How does a small protein grip a beta-sheet surface where exposed hydrophobic side chains lie beside acidic ones and an open strand edge offers backbone hydrogen bonds? A 76-residue minibinder faces this problem on its target, a beta/gamma crystallin 'Greek key' domain-containing protein from Physalacriaceae. All structures and binding outcomes here are computed, and none comes from an experiment.

Target sequence: MMKWLALALAFVSSAAAASVSSRAAQTSNIGMTYCTETDYTGICTHATIGAGTCVTFAPGDTFYQTISSVRNDPENVCTIFSGVQCTGTSLAIDEGYSDLTTAGWDNTAAAYICDRNFS

Starting binder: QDYKLITLSIKGTLDDVEKGKATATDGDTPWRLVEARRISPDAVLVRAENEDYRFPVIVTASNPDDQHVPARPKSQ

Predicted structure:
């Protein structure tokens, strides 16, 4: 008798739990491509992150101060930073750079943050 | 690429930026902050412009100065 009352569940609670999960993921995922060589070559990643989240490359990471090209997914904007934890100088990216040397930012980024662009 | 790279300095807190009370300059040249959206406790997305150029930039509490921005013509 009682062992089937574990019902469950049903509950609902599950709904509450879902609420918590939904709130944590309420912002859309943001997409960005970055590569260790110009023109989107070399070692590349297409990252999907939460909006407003600082992503840091630790020293020794493949992408720590080695990025030479970068492109936001459509409708997104990003800023790259010279220091970890989004510190130091920065470069705003509204579309992308096929060659970061043109902005003086080759092999410089140690962190980034992105969000959805203004509509 | 068809842009002019500038160094934007923003004076004010992030709250000032969000409320449109911060000032933005490239050297001694003023820029307007025409839209703002808080994206996290530590960051605000702004649209900055002057007569000829406009761009979006993410401003953080740890980087109020030395923001390198590709100023693009308003026509795309």
């Amino acid at each position: 008798m009682m062992k089937w009352l574990a019902l469950a569940l049903a509950f609902v609670s599950s709904a509450a739990a879902a609420s918590v999960s939904s709130r944590a993921a309420q912002t859309s995922n943001i997409g960005m491509t970055y590569c260790t060589e110009t023109d989107y070559t070399g070692i590349c990643t297409h990252a999907t992150i939460g909006a407003g989240t600082c992503v840091t490359f630790a020293p020794g990471d493949t992408f720590y101060q080695t990025i030479s090209s970068v492109r936001n997914d459509p409708e997104n904007v990003c800023t790259i930073f010279s220091g970890v934890q989004c510190t130091g100088t920065s470069l705003a990216i509204d579309e992308g750079y096929s060659d970061l040397t043109t902005a003086g930012w080759d092999n410089t980024a140690a962190a980034y943050i992105c969000d959805r662009n203004f509509s | 690429q068809d842009y002019k790279l500038i160094t934007l300095s923003i004076k004010g807190t992030l709250d000032d930026v969000e409320k449109g009370k911060a000032t933005a300059t490239d050297g001694d040249t003023p820029w307007r902050l025409v839209e703002a959206r808080r994206i996290s406790p530590d960051a605000v997305l702004v649209r900055a412009e002057n007569e000829d150029y406009r761009f979006p930039v993410i401003v953080t509490a740890s980087n109020p100065d030395d923001q390198h921005v590709p100023a693009r013509p308003k026509s795309q």

In the starting model, binder strand 6 pairs with the target's edge at S90 and A92, while strands 3 to 5 cover target V77, I113, D115 and F118. Below, residues belong to the binder unless marked as the target's. Each trial modifies the best design so far and is compared with it.

## Trial 1

What's the likely effect of A36->V + R37->Q + I39->K + V69->F?

Result: Likely a large loss in binding. In the starting design, R37 on strand 3 forms a salt bridge with target D115 and a hydrogen bond to the backbone of target R116. Glutamine lacks the charge for that bridge, but the variant cannot be placed reliably, and any of the four substitutions could contribute.

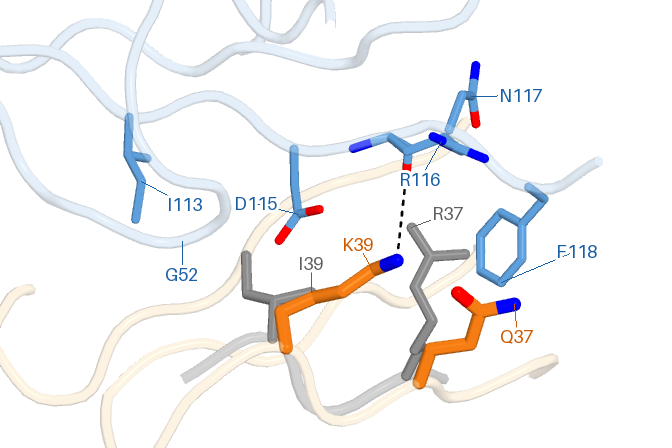
R37->Q and I39->K near target G52, D115 and R116, with old side chains gray, new ones orange and target residues blue. The close-ups each come from a single predicted structure, whose polar contacts are dashed; the description keeps to bonds found in a majority of the models.

## Trial 2

Does I58->H + A36->I + T60->D + H68->N improve, impair or maintain binding?

Result: Likely impairs it severely. I58 on strand 5 rests against target V77, I113 and C114, and loop residue T60 meets target F81. More polar replacements plausibly suit these nonpolar neighbors poorly, though no dependable complex emerges to show it.

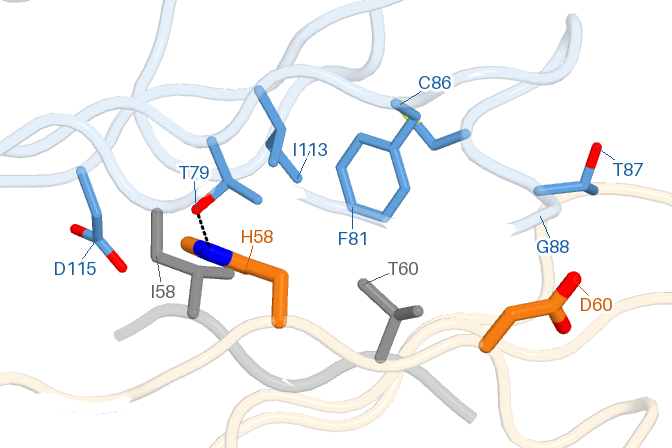
I58->H and T60->D near target F81 and I113.

## Trial 3

Does E35->L + R37->P + L45->Q + R47->K reduce affinity?

Result: Yes, predicted affinity falls sharply, leaving the binding arrangement uncertain. All four sit on strands 3 and 4. Proline removes the charge facing target D115 and may disrupt its strand, while glutamine puts a polar group where L45 covers target V77 and F118.

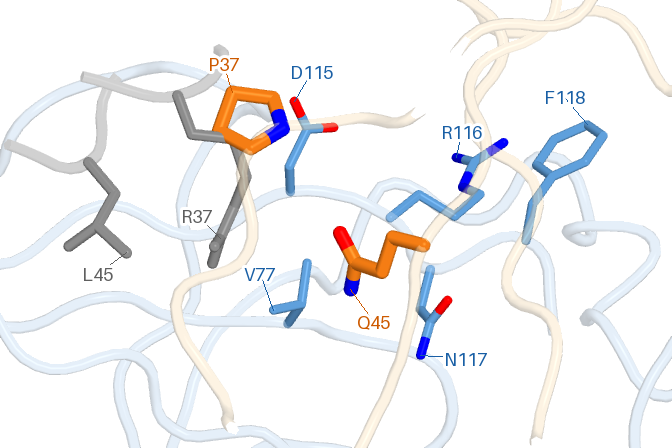
R37->P and L45->Q beside target V77, D115 and F118.

## Trial 4

What should we expect from R37->W + I39->L + I58->W + R72->G?

Result: Likely much weaker binding, with no trustworthy docking. The arginines that pair with target D115 and D94 both disappear, and tryptophan may be too bulky for the space I58 fills. These effects cannot be separated here.

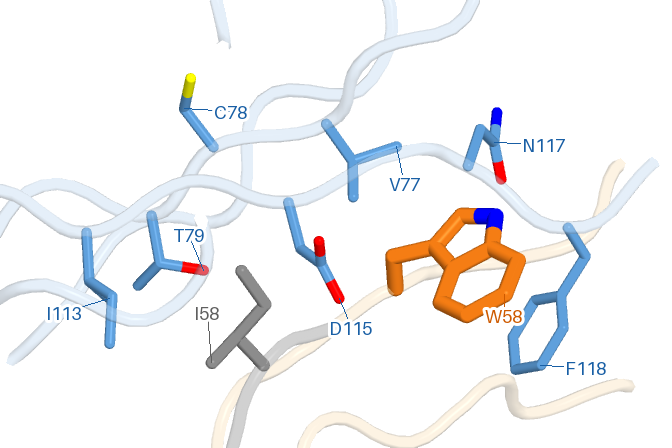
I58->W near target V77 and I113, with the variant overlaid on the earlier pose.

## Trial 5

Will S62->A + H68->Q strengthen, weaken or preserve binding?

Result: Likely strengthens it, and both substitutions carry forward. Loop position 62 trades a hydrogen bond to the backbone of target C86 for contact with target T87. Q68, like histidine, keeps the strand pairing, touches target L91 and hydrogen-bonds to target W105. The contacts do not clearly explain the gain.

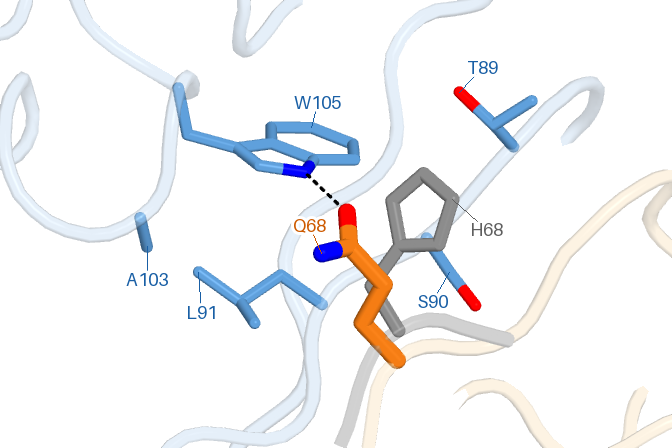
H68->Q among target S90, L91 and W105.

## Trial 6

Does R37->A + R72->Q lower affinity for the target?

Result: Yes, affinity is predicted to drop steeply, and the binder finds no convincing placement. Neither neutral replacement can retain the salt bridges to target D115 and D94, suggesting that at least one arginine is important.

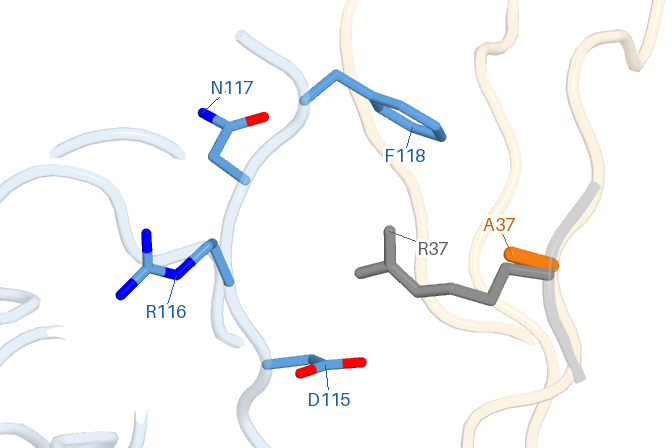
R37->A beside target D115 and R116.

## Trial 7

What's the likely effect of I39->M + R47->L?

Result: Likely a loss in binding. M39 on strand 3 keeps its contacts with target G52 and D115 and also reaches target I113, while L47 on strand 4 still meets target F118. The contacts leave the decline unexplained, and touching more residues evidently guarantees nothing.

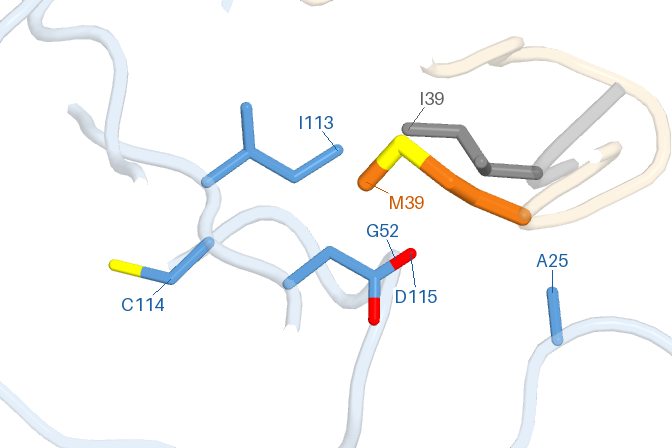
I39->M near target G52, I113 and D115.

## Trial 8

Does L5->P + R72->P improve, impair or maintain binding?

Result: Likely impairs it greatly. Position 5 loses its hold on target A103, and position 72 gives up target D94 for contact with target F118. The binder shifts, costing R37, I39 and L45 contacts too. Both prolines fall in strands, which their rigid rings and missing amide hydrogens may distort.

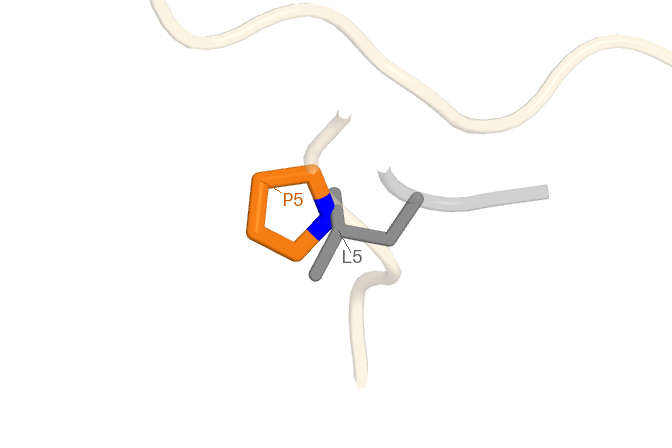
L5->P, with the old binder overlaid on the new pose and no target residue near enough to draw.

## Trial 9

Does R72->E reduce the binder's affinity?

Result: Yes, computed affinity decreases markedly. The salt bridge from strand 6 to target D94 gives way to two neighboring negative charges, and the binder moves. This lone substitution points to charge matching at position 72, although it cannot separate lost attraction from added repulsion.

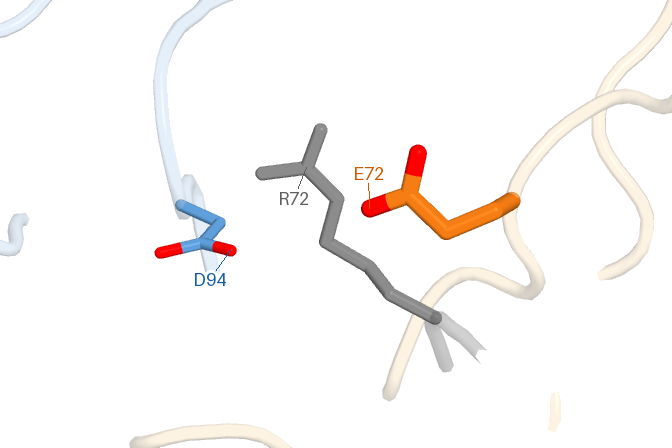
R72->E beside target D94, with the old binder overlaid on the new pose.

## Trial 10

What is P70->V likely to do?

Result: Likely weaken binding. This strand 6 position exchanges contact with target A92 for target Y97. A new salt bridge from R72 to target E95 does not compensate, so proline's fit or backbone restraint may be useful here.

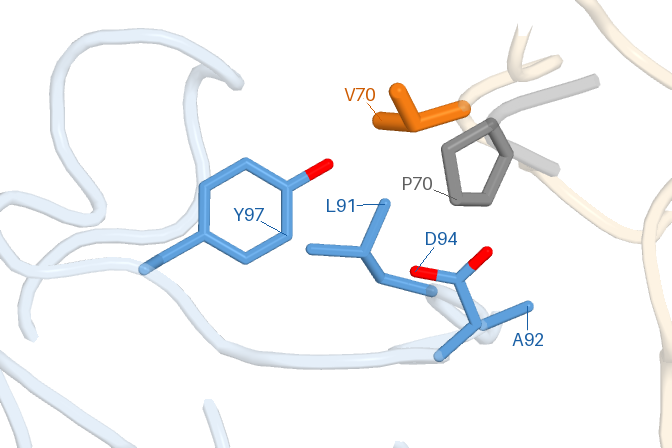
P70->V near target A92, D94 and Y97.

## Trial 11

Will A36->W + R37->Y + F55->K + V57->I help, harm or preserve binding?

Result: Likely harms it badly, with no reliable complex to inspect. Tyrosine cannot replace the charge R37 offers target D115. The added bulk at position 36 may also matter, as may the strand 5 changes beside target D94 and A92.

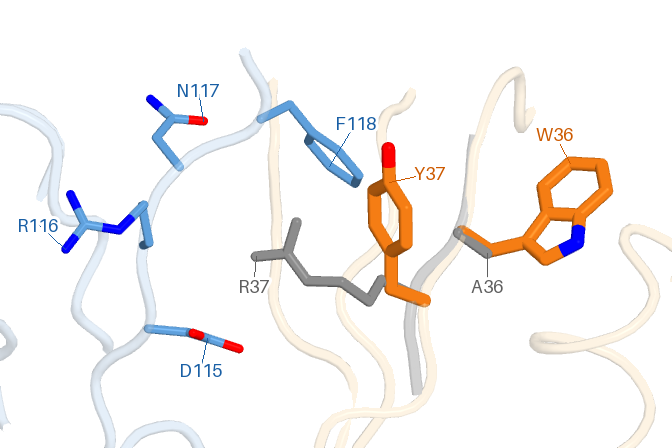
R37->Y and A36->W near target D115 and F118, with the variant overlaid on the earlier pose.

## Trial 12

Does P56->N reduce affinity?

Result: No, predicted affinity rises greatly, and N56 is kept. Proline on strand 5 lies against target V77 and N117, whereas asparagine hydrogen-bonds to target N117 and contacts target F118. P70 also gains contact with target D94. Giving the target's amide a polar partner plausibly helps, as may freeing the strand from proline.

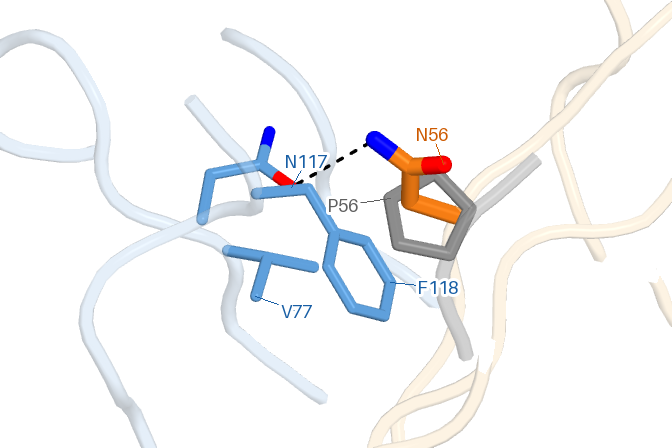
P56->N among target V77, N117 and F118.

## Trial 13

What's the likely effect of E35->F + N63->S?

Result: Likely no real change, and neither is kept. F35 contacts target F118, as glutamate does. The shorter S63 loses the loop's hydrogen bonds to target G88 and S90. Either those bonds contribute little or the two substitutions offset each other.

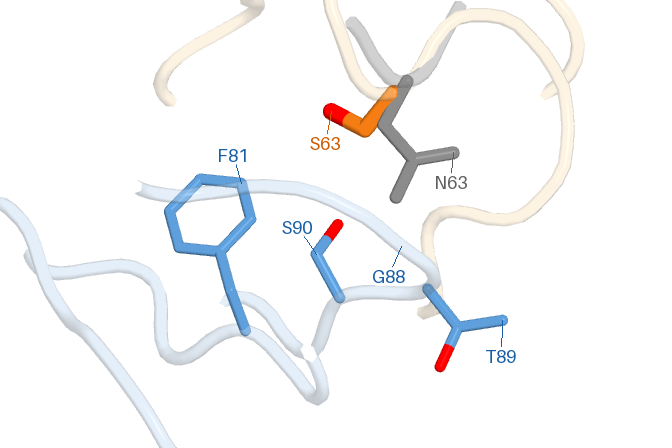
N63->S near target F81, G88 and S90.

## Trial 14

Does L33->I improve, impair or maintain binding?

Result: Likely maintains it, so the best design so far stands. Neither side chain at this strand 3 position makes lasting contact with the target, which fits a neutral exchange between similar residues.

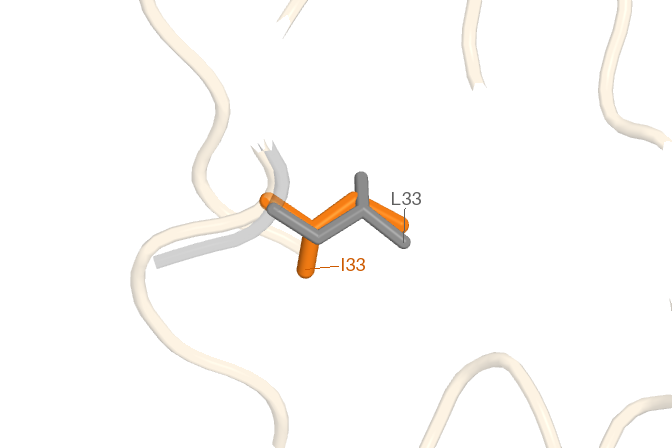
L33->I, with no target residue close enough to show.

## Trial 15

Does N56->I + A61->P + Q67->S + Q68->K lower affinity?

Result: Yes, modelled affinity falls heavily, and the binder's placement becomes uncertain. Isoleucine's side chain cannot hydrogen-bond to target N117, and lysine brings a charge beside target L91 and W105. Either could hurt, as could the proline in the loop.

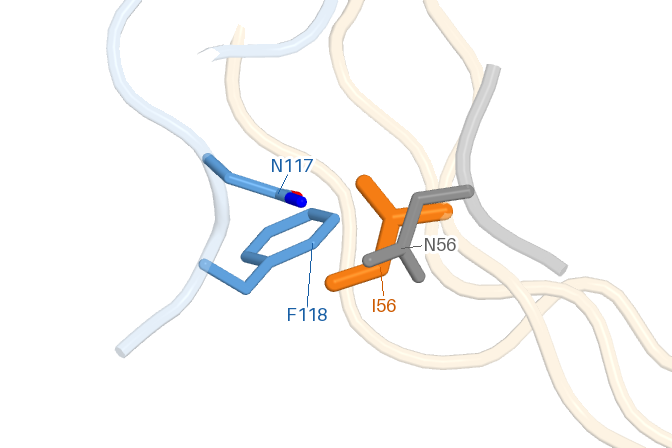
N56->I beside target N117 and F118, with the variant overlaid on the earlier pose.

## Trial 16

What should we expect from L33->I + E35->R + S40->A + P64->L?

Result: Likely a gain in binding, and all four carry forward. On strand 3, R35 retains contact with target F118, and A40 settles against target G52, which serine only grazes. R37 gains contact with target F118, while T60 loses target F81. I33 and L64 make no stable target contact, and no single substitution can take the credit.

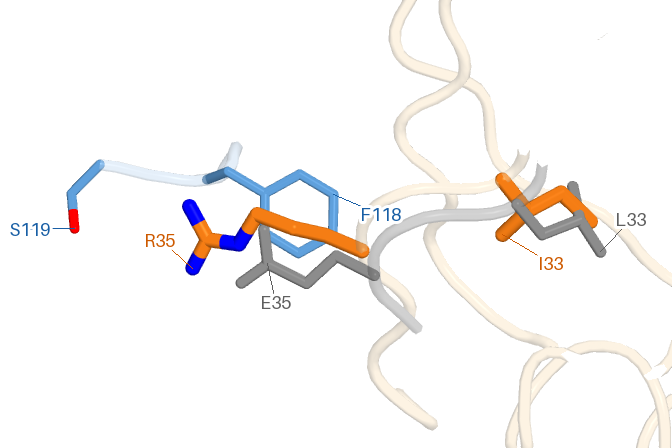
E35->R and L33->I, shown with target F118 and S119.

## Trial 17

Will R47->K + I58->K strengthen, weaken or preserve binding?

Result: Likely weakens it. K47 still meets target F118, but K58 abandons target V77, I113 and C114 for a salt bridge with target D115. New polar contacts form elsewhere, while N63 and Q68 lose hydrogen bonds to target S90. The added charge pairs apparently cannot repay the lost hydrophobic fit and strand pairing.

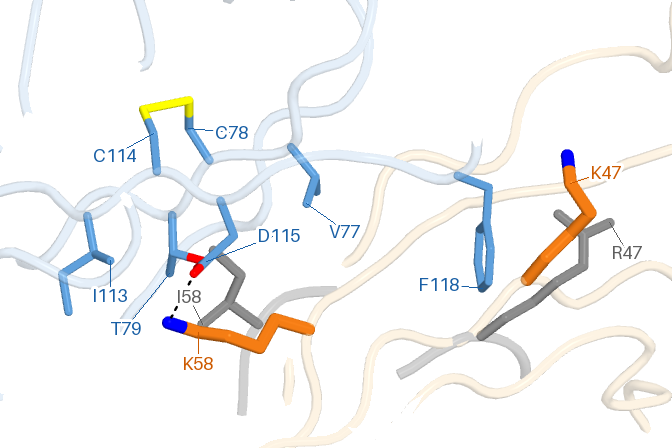
I58->K and R47->K near target V77, I113, D115 and F118.

## What does this target want from a binder?

The best design overall carries L33->I + E35->R + S40->A + P56->N + S62->A + P64->L + H68->Q. It is predicted to bind far better than the start, with a confidently modelled interface.

Final binder: QDYKLITLSIKGTLDDVEKGKATATDGDTPWRIVRARRIAPDAVLVRAENEDYRFNVIVTAANLDDQQVPARPKSQ

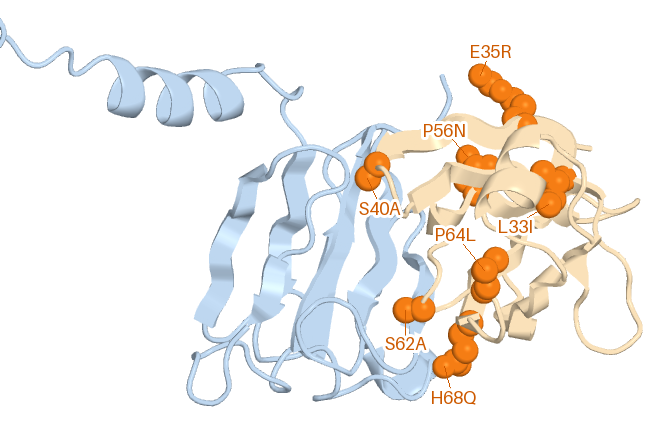
The final complex, with the target pale blue, the binder pale orange and side chains that differ from the start as orange spheres.

The predictions favor a hydrophobic center flanked by positive charges. L45 and I58 supply aliphatic side chains over target V77, I113 and F118, while R37 pairs with target D115 and R72 with target D94 and E95. Of these four positions, only 72 is tested alone.

They also favor well-placed neutral amides. Asparagine at 56, bonded to target N117, gives the clearest single gain. Q68 reaches target W105 while its backbone pairs with target S90 and A92, and proline is preferred to valine at nearby position 70. Position 35 looks more tolerant, meeting target F118 with acidic, aromatic or basic side chains.

The predictions argue against an acid facing target D94, removal of the salt-bridging arginines, polar or oversized residues in the hydrophobic center, and new prolines in the binder's strands.